# Design review: a minibinder for a rubredoxin-like domain-containing protein

The binder covers a surface formed by three parts of this rubredoxin-like domain-containing protein: its N-terminus, a short loop leading into a helix, and its C-terminal strand with the loop just before it. Together they offer hydrophobic side chains, a few acidic groups and a backbone edge available for strand pairing.

Target sequence: MAQANRYICGSCGKAIVAWSDGNPYYIDNAGKKQYAHHPDHEKLDMCIGNDGEHMCLKCGAEFMVDSRTPIKACPKCAAREIADTCDLEGKRCPSCKSGVFECDTDYFCIS

Starting minibinder, 69 residues: GIRIEYNLSDDLRVIARLEKGRRFLDVYYRFKGKFYHDIFELPKRRRPKFVIVMDGGEVYEFPNELNQN

Co-folded model of the target and the binder:
């Protein structure tokens, strides 16, 4: 099963839920990307990459990054301050620019 | 250590345990006729409840009784 974490800006209350497994994918016989999810282990075993959810810490853009073609800069504003949404704890909130994301200890969700 | 068992359905059983100051959630479940066991280490911070979402959208919510020590 996968775990979700919830990160909340301690100042403005912006919240992000991030799943630990991201978005794993395989390529089918027609060449199409197909996503797989826990607990479907048969499909997960076919996966060759992962589209990880990311956030720009400067402009707040949210985007996916393919593990097979990684990027180092925000596709919208070119800032290098991008983070995997699974790693938001302690990062400055791009919405209010004054608070930091904290893990919501009242949130524990698995699937 | 302390162990607390939650028998949530025929396909889902959970054990919350405290061993040597570390907190774990053992999740035993069935999917497509196969049995699985996943282990999650819980952070030191208190969590007031657990939520488990099964395939098909079934939701199980239960209290974190380990925090009562």
């Amino acid at each position: 099963m996968a775990q979700a974490n919830r990160y909340i800006c301690g100042s403005c209350g912006k919240a992000i839920v991030a799943w630990s497994d991201g978005n794993p994918y395989y390529i089918d016989n027609a060449g199409k990307k197909q996503y797989a999810h826990h607990p479907d282990h048969e499909k997960l075993d076919m996966c060759i990459g992962n589209d990880g959810e990311h956030m720009c810490l400067k402009c707040g853009a949210e985007f996916m990054v393919d593990s097979r073609t990684p990027i180092k800069a925000c596709p919208k504003c070119a800032a290098r301050e991008i983070a995997d949404t699974c790693d938001l704890e302690g990062k400055r909130c791009p919405s209010c620019k004054s608070g930091v994301f904290e893990c919501d200890t009242d949130y524990f969700c698995i699937s | 250590g302390i162990r607390i068992e939650y028998n949530l359905s025929d396909d889902l059983r959970v054990i919350a345990r405290l061993e040597k100051g570390r907190r774990f959630l053992d999740v035993y479940y069935r999917f497509k006729g196969k049995f699985y066991h996943d282990i999650f280490e819980l952070p030191k911070r208190r969590r007031p409840k657990f939520v488990i979402v099964m395939d098909g959208g079934e939701v199980y919510e239960f209290p974190n009784e380990l925090n009562q020590n």

All structures and binding outcomes here are computed, and none has been measured.

In the starting model, binder V51 and V53 in strand 5 form backbone hydrogen bonds with the target's C-terminal strand. Binder L25, F40, L42 and F50 gather around target F108, while binder F31 and K32 meet the loop carrying target P39 and D40. Each mutant is made from the baseline, the best design so far, and compared with it. Target residues are always labelled as such, and all others belong to the binder.

## 1. R47I

The R47I mutant is predicted to bind the target about as well as the baseline. The loop arginine has no stable partner, whereas isoleucine rests against target F108. P43 also reaches that ring, and the V53 backbone gains a hydrogen bond to target S111. However, L25 and F40 leave target F108 and V27 leaves target I110, so gains and losses may cancel. The swap is not kept.

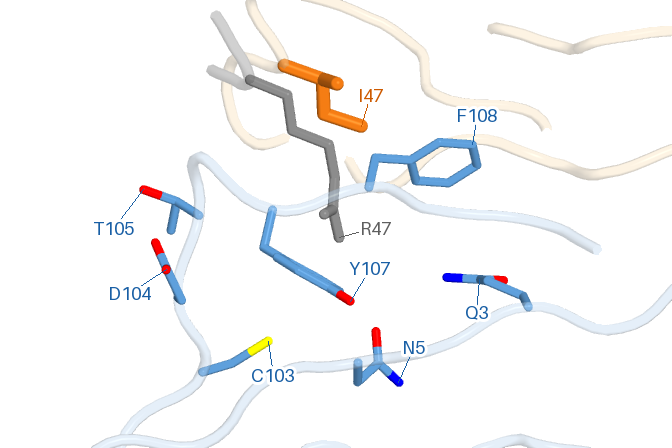
R47I near target T105, Y107 and F108, with the old side chain in gray, the new one in orange and target residues in blue. The close-ups each come from a single predicted structure, whose polar contacts are dashed; the text counts only contacts that most of the models share.

## 2. F31Y

F31Y shows essentially unchanged binding in the model. Either ring at this strand 3 position lies against target P39 and D40, suggesting that the hydroxyl adds little. R47 picks up target Y107, while K32 loses its salt bridge to target D40 and F40 loses target F108. The baseline keeps phenylalanine.

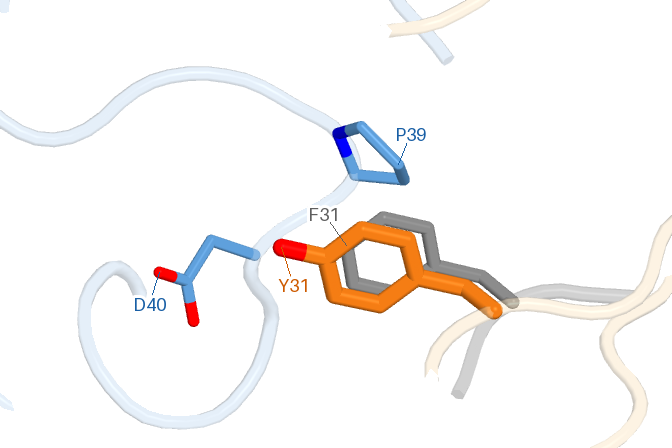
F31Y beside target P39 and D40.

## 3. G57D

After G57D, the predicted affinity is lower. This loop glycine has no lasting contact with the target, and the mutant cannot be placed reliably, so contacts do not explain the drop. The loop may need glycine's backbone freedom, and G57 stays.

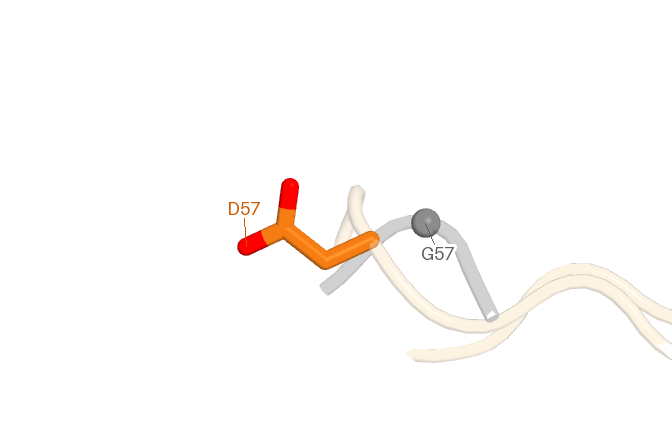
G57D, with no target residue close enough to draw.

## 4. I52F

I52F seems to hurt predicted binding. The strand 5 isoleucine sits against target M1 and I110, and with phenylalanine the model finds no convincing complex. A larger, rigid ring may not fit the space between those side chains. The swap is dropped.

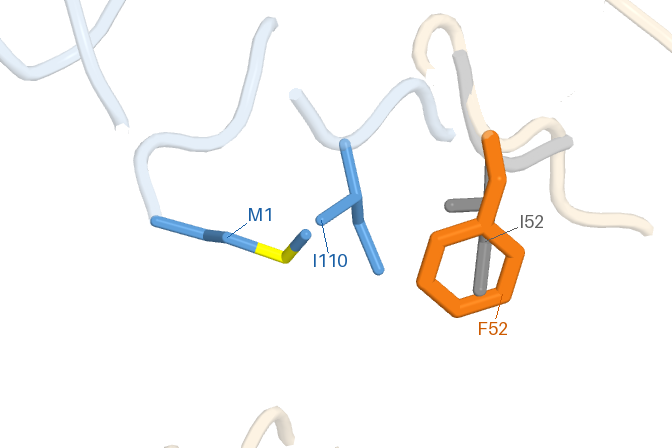
I52F with target M1 and I110.

## 5. R46I

The R46I mutant is predicted to bind the target far better. The loop arginine only grazes target T105, whereas isoleucine sets a hydrophobic side chain against target F108. Its neighbours engage too: R45 forms a salt bridge with target E89 and touches target C103, and R47 makes a backbone-to-backbone hydrogen bond with target T105.

In exchange, F40 and F50 lose their packing on target F108, and V51 loses its backbone bond to it. The gain plausibly comes from reseating the whole loop as well as from the isoleucine itself. R46I enters the baseline.

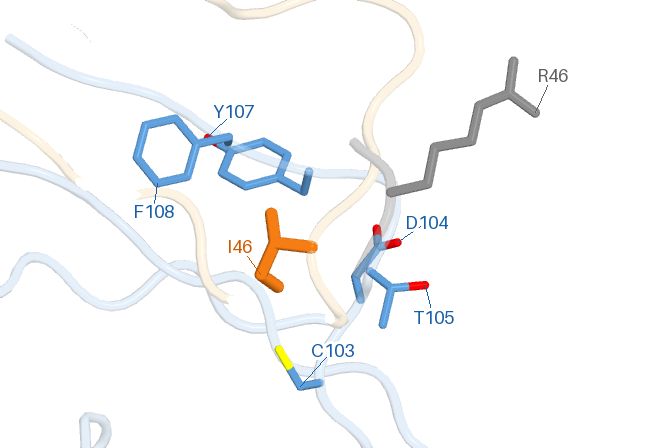
R46I near target C103, T105 and F108, with the old binder laid onto the new pose.

## 6. L42Q

L42Q shows sharply reduced binding in the model. The loop leucine presses against target F108, and the glutamine mutant has no dependable bound arrangement. A polar amide is probably a poor replacement for hydrocarbon beside this ring. Leucine stays.

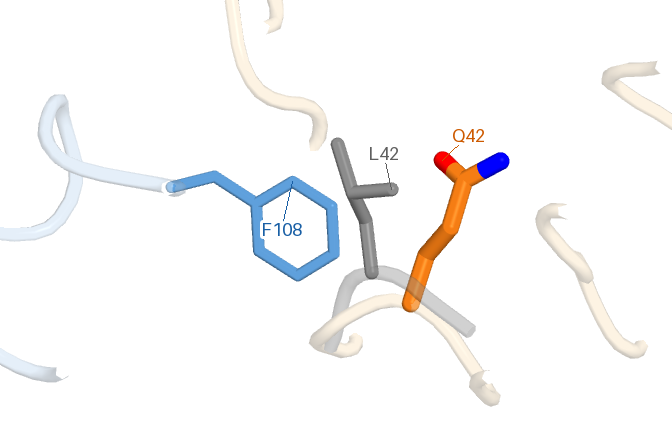
L42Q beside target F108.

## 7. K32Y

After K32Y, the predicted affinity is much lower. The loop lysine forms a salt bridge with target D40, which neutral tyrosine cannot reproduce, and the mutant's placement is uncertain. Lost charge pairing may be only part of the cause, since F31Y loses the same bridge without a clear penalty. The baseline keeps K32.

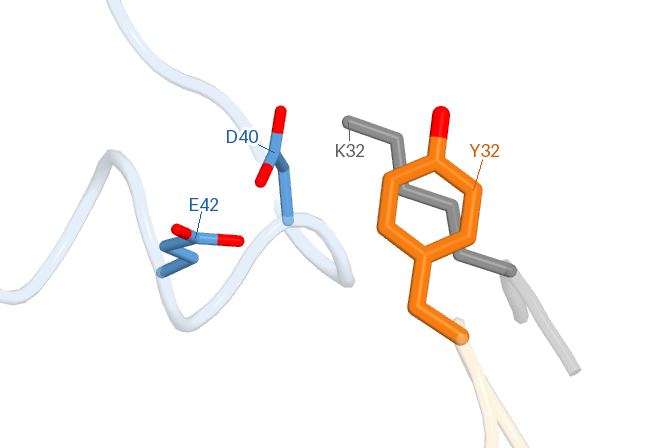
K32Y with target D40 and E42.

## 8. R47M

R47M seems to hurt predicted binding badly, leaving no trustworthy pose. R47 bonds to target T105 through its backbone, which methionine could also do, so that contact does not explain the loss. Isoleucine is tolerated here in the starting design, which suggests that the loop depends more on arginine once I46 is present, or that methionine suits it particularly poorly. The swap is dropped.

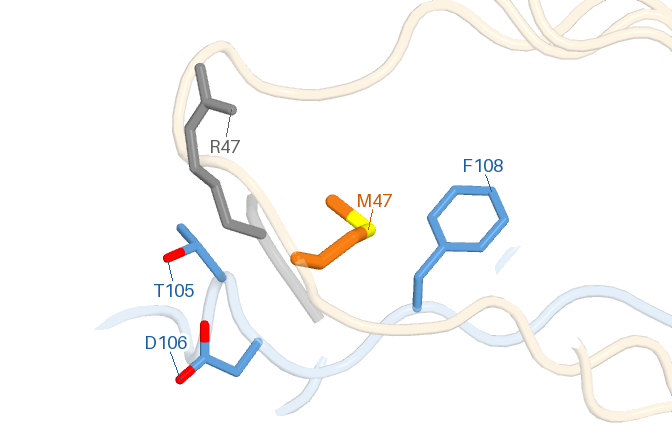
R47M near target T105, D106 and F108.

## 9. D55F

The D55F mutant is expected to bind the target better. Aspartate at this strand 5 position touches target M1, and phenylalanine keeps that contact while extending to target P39. Both partners are nonpolar, so a ring probably suits them better than a carboxylate, which is costly to shield from water. D55F joins R46I in the baseline.

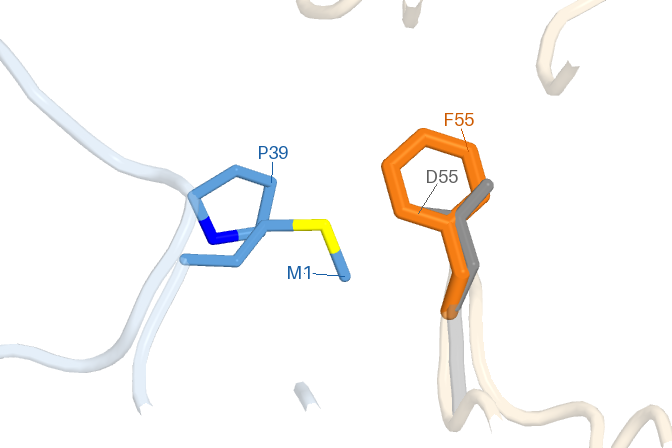
D55F with target M1 and P39.

## 10. L42I

L42I shows about the same computed binding. Isoleucine takes over leucine's contact with target F108, although V27 loses touch with target I110. Set beside L42Q, this suggests that the position needs hydrophobic character but allows some change in branching. The baseline retains leucine.

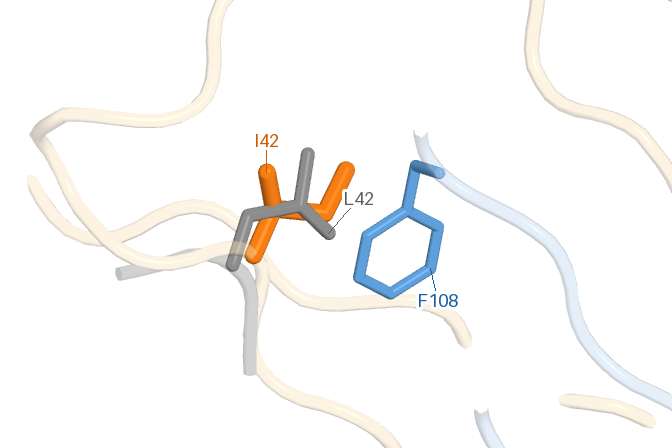
L42I beside target F108.

## 11. E41V

After E41V, the predicted affinity is about the same. The strand 4 glutamate only brushes target F108, and valine makes no persistent contact. The position appears to contribute little to the interface, and the swap is not carried forward.

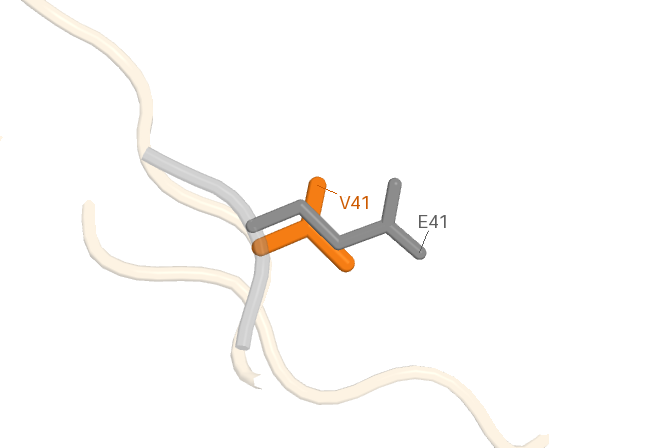
E41V, with no target residue near enough to show.

## 12. G56V

G56V seems to help predicted binding. The loop glycine has no regular partner, but valine reaches target P39, which Y29, F31 and F55 also contact. Extra nonpolar cover on the proline probably outweighs the loss of contact between V27 and target I110. G56V joins R46I and D55F in the baseline.

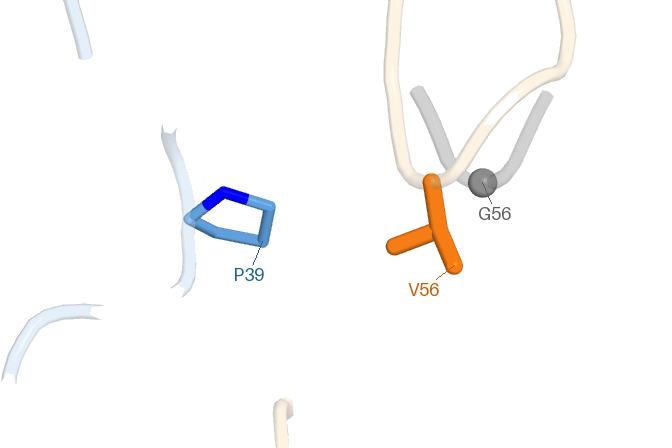
G56V beside target P39.

## 13. K34Y

The K34Y mutant is predicted to bind the target far worse. The strand 4 lysine forms a salt bridge with target E42, whereas tyrosine finds no stable partner. The binder shifts, separating Y29 from target P39 and R45 from target E89 and C103. The charge pair may therefore help orient the whole binder, and K34 stays.

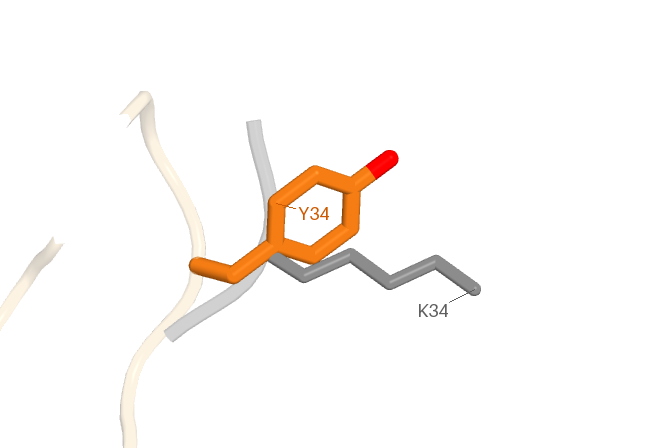
K34Y, with the old binder laid onto the new pose and no target residue close enough to draw.

## 14. F55I

F55I shows greatly reduced binding in the model. Phenylalanine lies against target P39 in this baseline, and the isoleucine mutant cannot be positioned with confidence. Since even aspartate supports a complex in an earlier baseline, hydrophobicity alone cannot account for the result. A flat ring may match the proline, while isoleucine's branch near the backbone may crowd the site. F55 is retained.

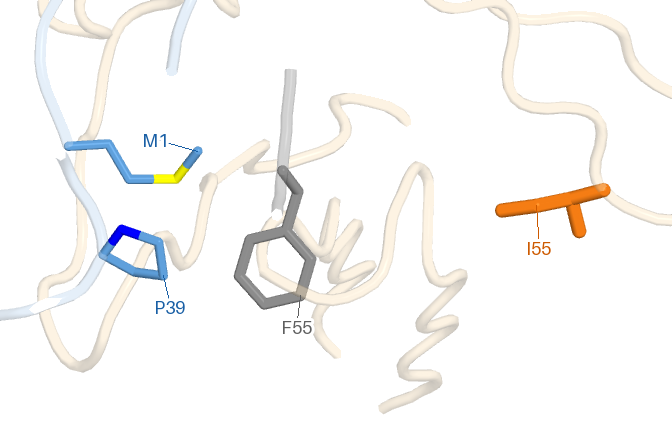
F55I near target M1 and P39, with the mutant laid onto the earlier design's pose.

## 15. M54F

After M54F, the predicted affinity is far lower. The strand 5 methionine nestles against target W19, C109 and S111, and its backbone pairs with target I110. Phenylalanine holds none of these contacts, and the binder moves. The site probably accommodates a slim, flexible chain more easily than a ring. The baseline keeps M54.

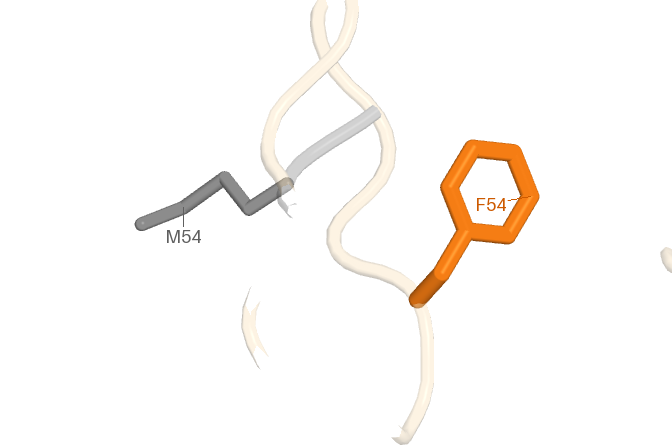
M54F, with the old binder laid onto the new pose and no target residue near enough to show.

## 16. R45N

R45N seems to hurt predicted binding. The loop arginine forms a salt bridge with target E89 and lies along target C103 and T105, whereas asparagine only skims target T105. F40 gains target A2, but P48 loses target F108. Asparagine likely lacks both the reach and the charge for this site, so arginine stays.

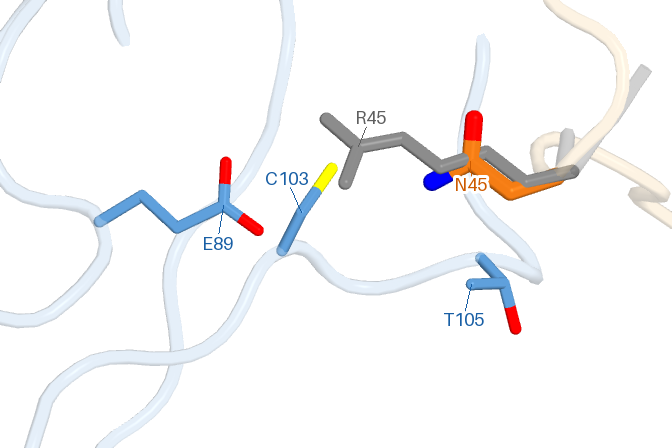
R45N with target E89, C103 and T105.

## 17. F31M

The F31M mutant is predicted to bind the target worse. Methionine keeps the contact with target P39 but loses target D40, and the salt bridge from K32 to that aspartate also disappears. Y29 gains a hydrogen bond and packing with target H38, and D38 packs against target M1, apparently without making up the difference. Tyrosine at position 31 also loses the bridge yet is tolerated, which points to the missing aromatic ring as the likelier cause. The swap is dropped.

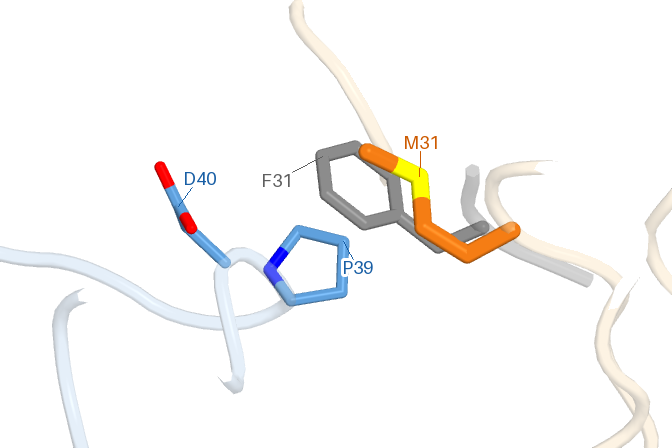
F31M beside target P39 and D40.

## The best design

The best design of the series carries R46I, D55F and G56V. It is predicted to bind far better than the start, and its interface is modelled with confidence.

Final sequence: GIRIEYNLSDDLRVIARLEKGRRFLDVYYRFKGKFYHDIFELPKRIRPKFVIVMFVGEVYEFPNELNQN

Strand 5 sits differently in this model. I52 and M54 now make the backbone bonds to the target's C-terminal strand, a role held at the start by V51 and V53. The I52F result therefore describes the earlier arrangement.

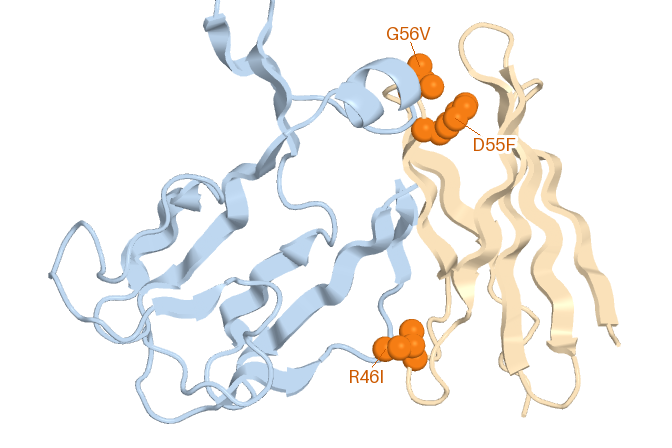
The final complex, with the target in pale blue, the binder in pale orange and the side chains that differ from the start as orange spheres.

## What this target wants from a binder

The predictions favor a binder strand paired with the backbone of target F108 and I110, with I52 and a flexible M54 supplying both hydrogen bonds and packing. Around the ring of target F108, they favor aliphatic side chains: isoleucine at binder position 46 and leucine or isoleucine at 42. Target P39 is best covered by phenylalanine or tyrosine at binder position 31, phenylalanine at 55 and valine at 56.

Around these nonpolar patches, the models prefer long, positively charged side chains, pairing K32 with target D40, K34 with target E42 and R45 with target E89. They also favor keeping R47 alongside I46, and glycine at 57, although contacts explain neither preference.

The swaps to avoid, on these predictions, are those that neutralize the salt-bridging side chains, put a polar group at 42, trade the rings at 31 and 55 for non-aromatic chains, or place phenylalanine at 54 or, at least in the starting arrangement, at 52. Added hydrophobic bulk appears to help only where its shape suits the target surface.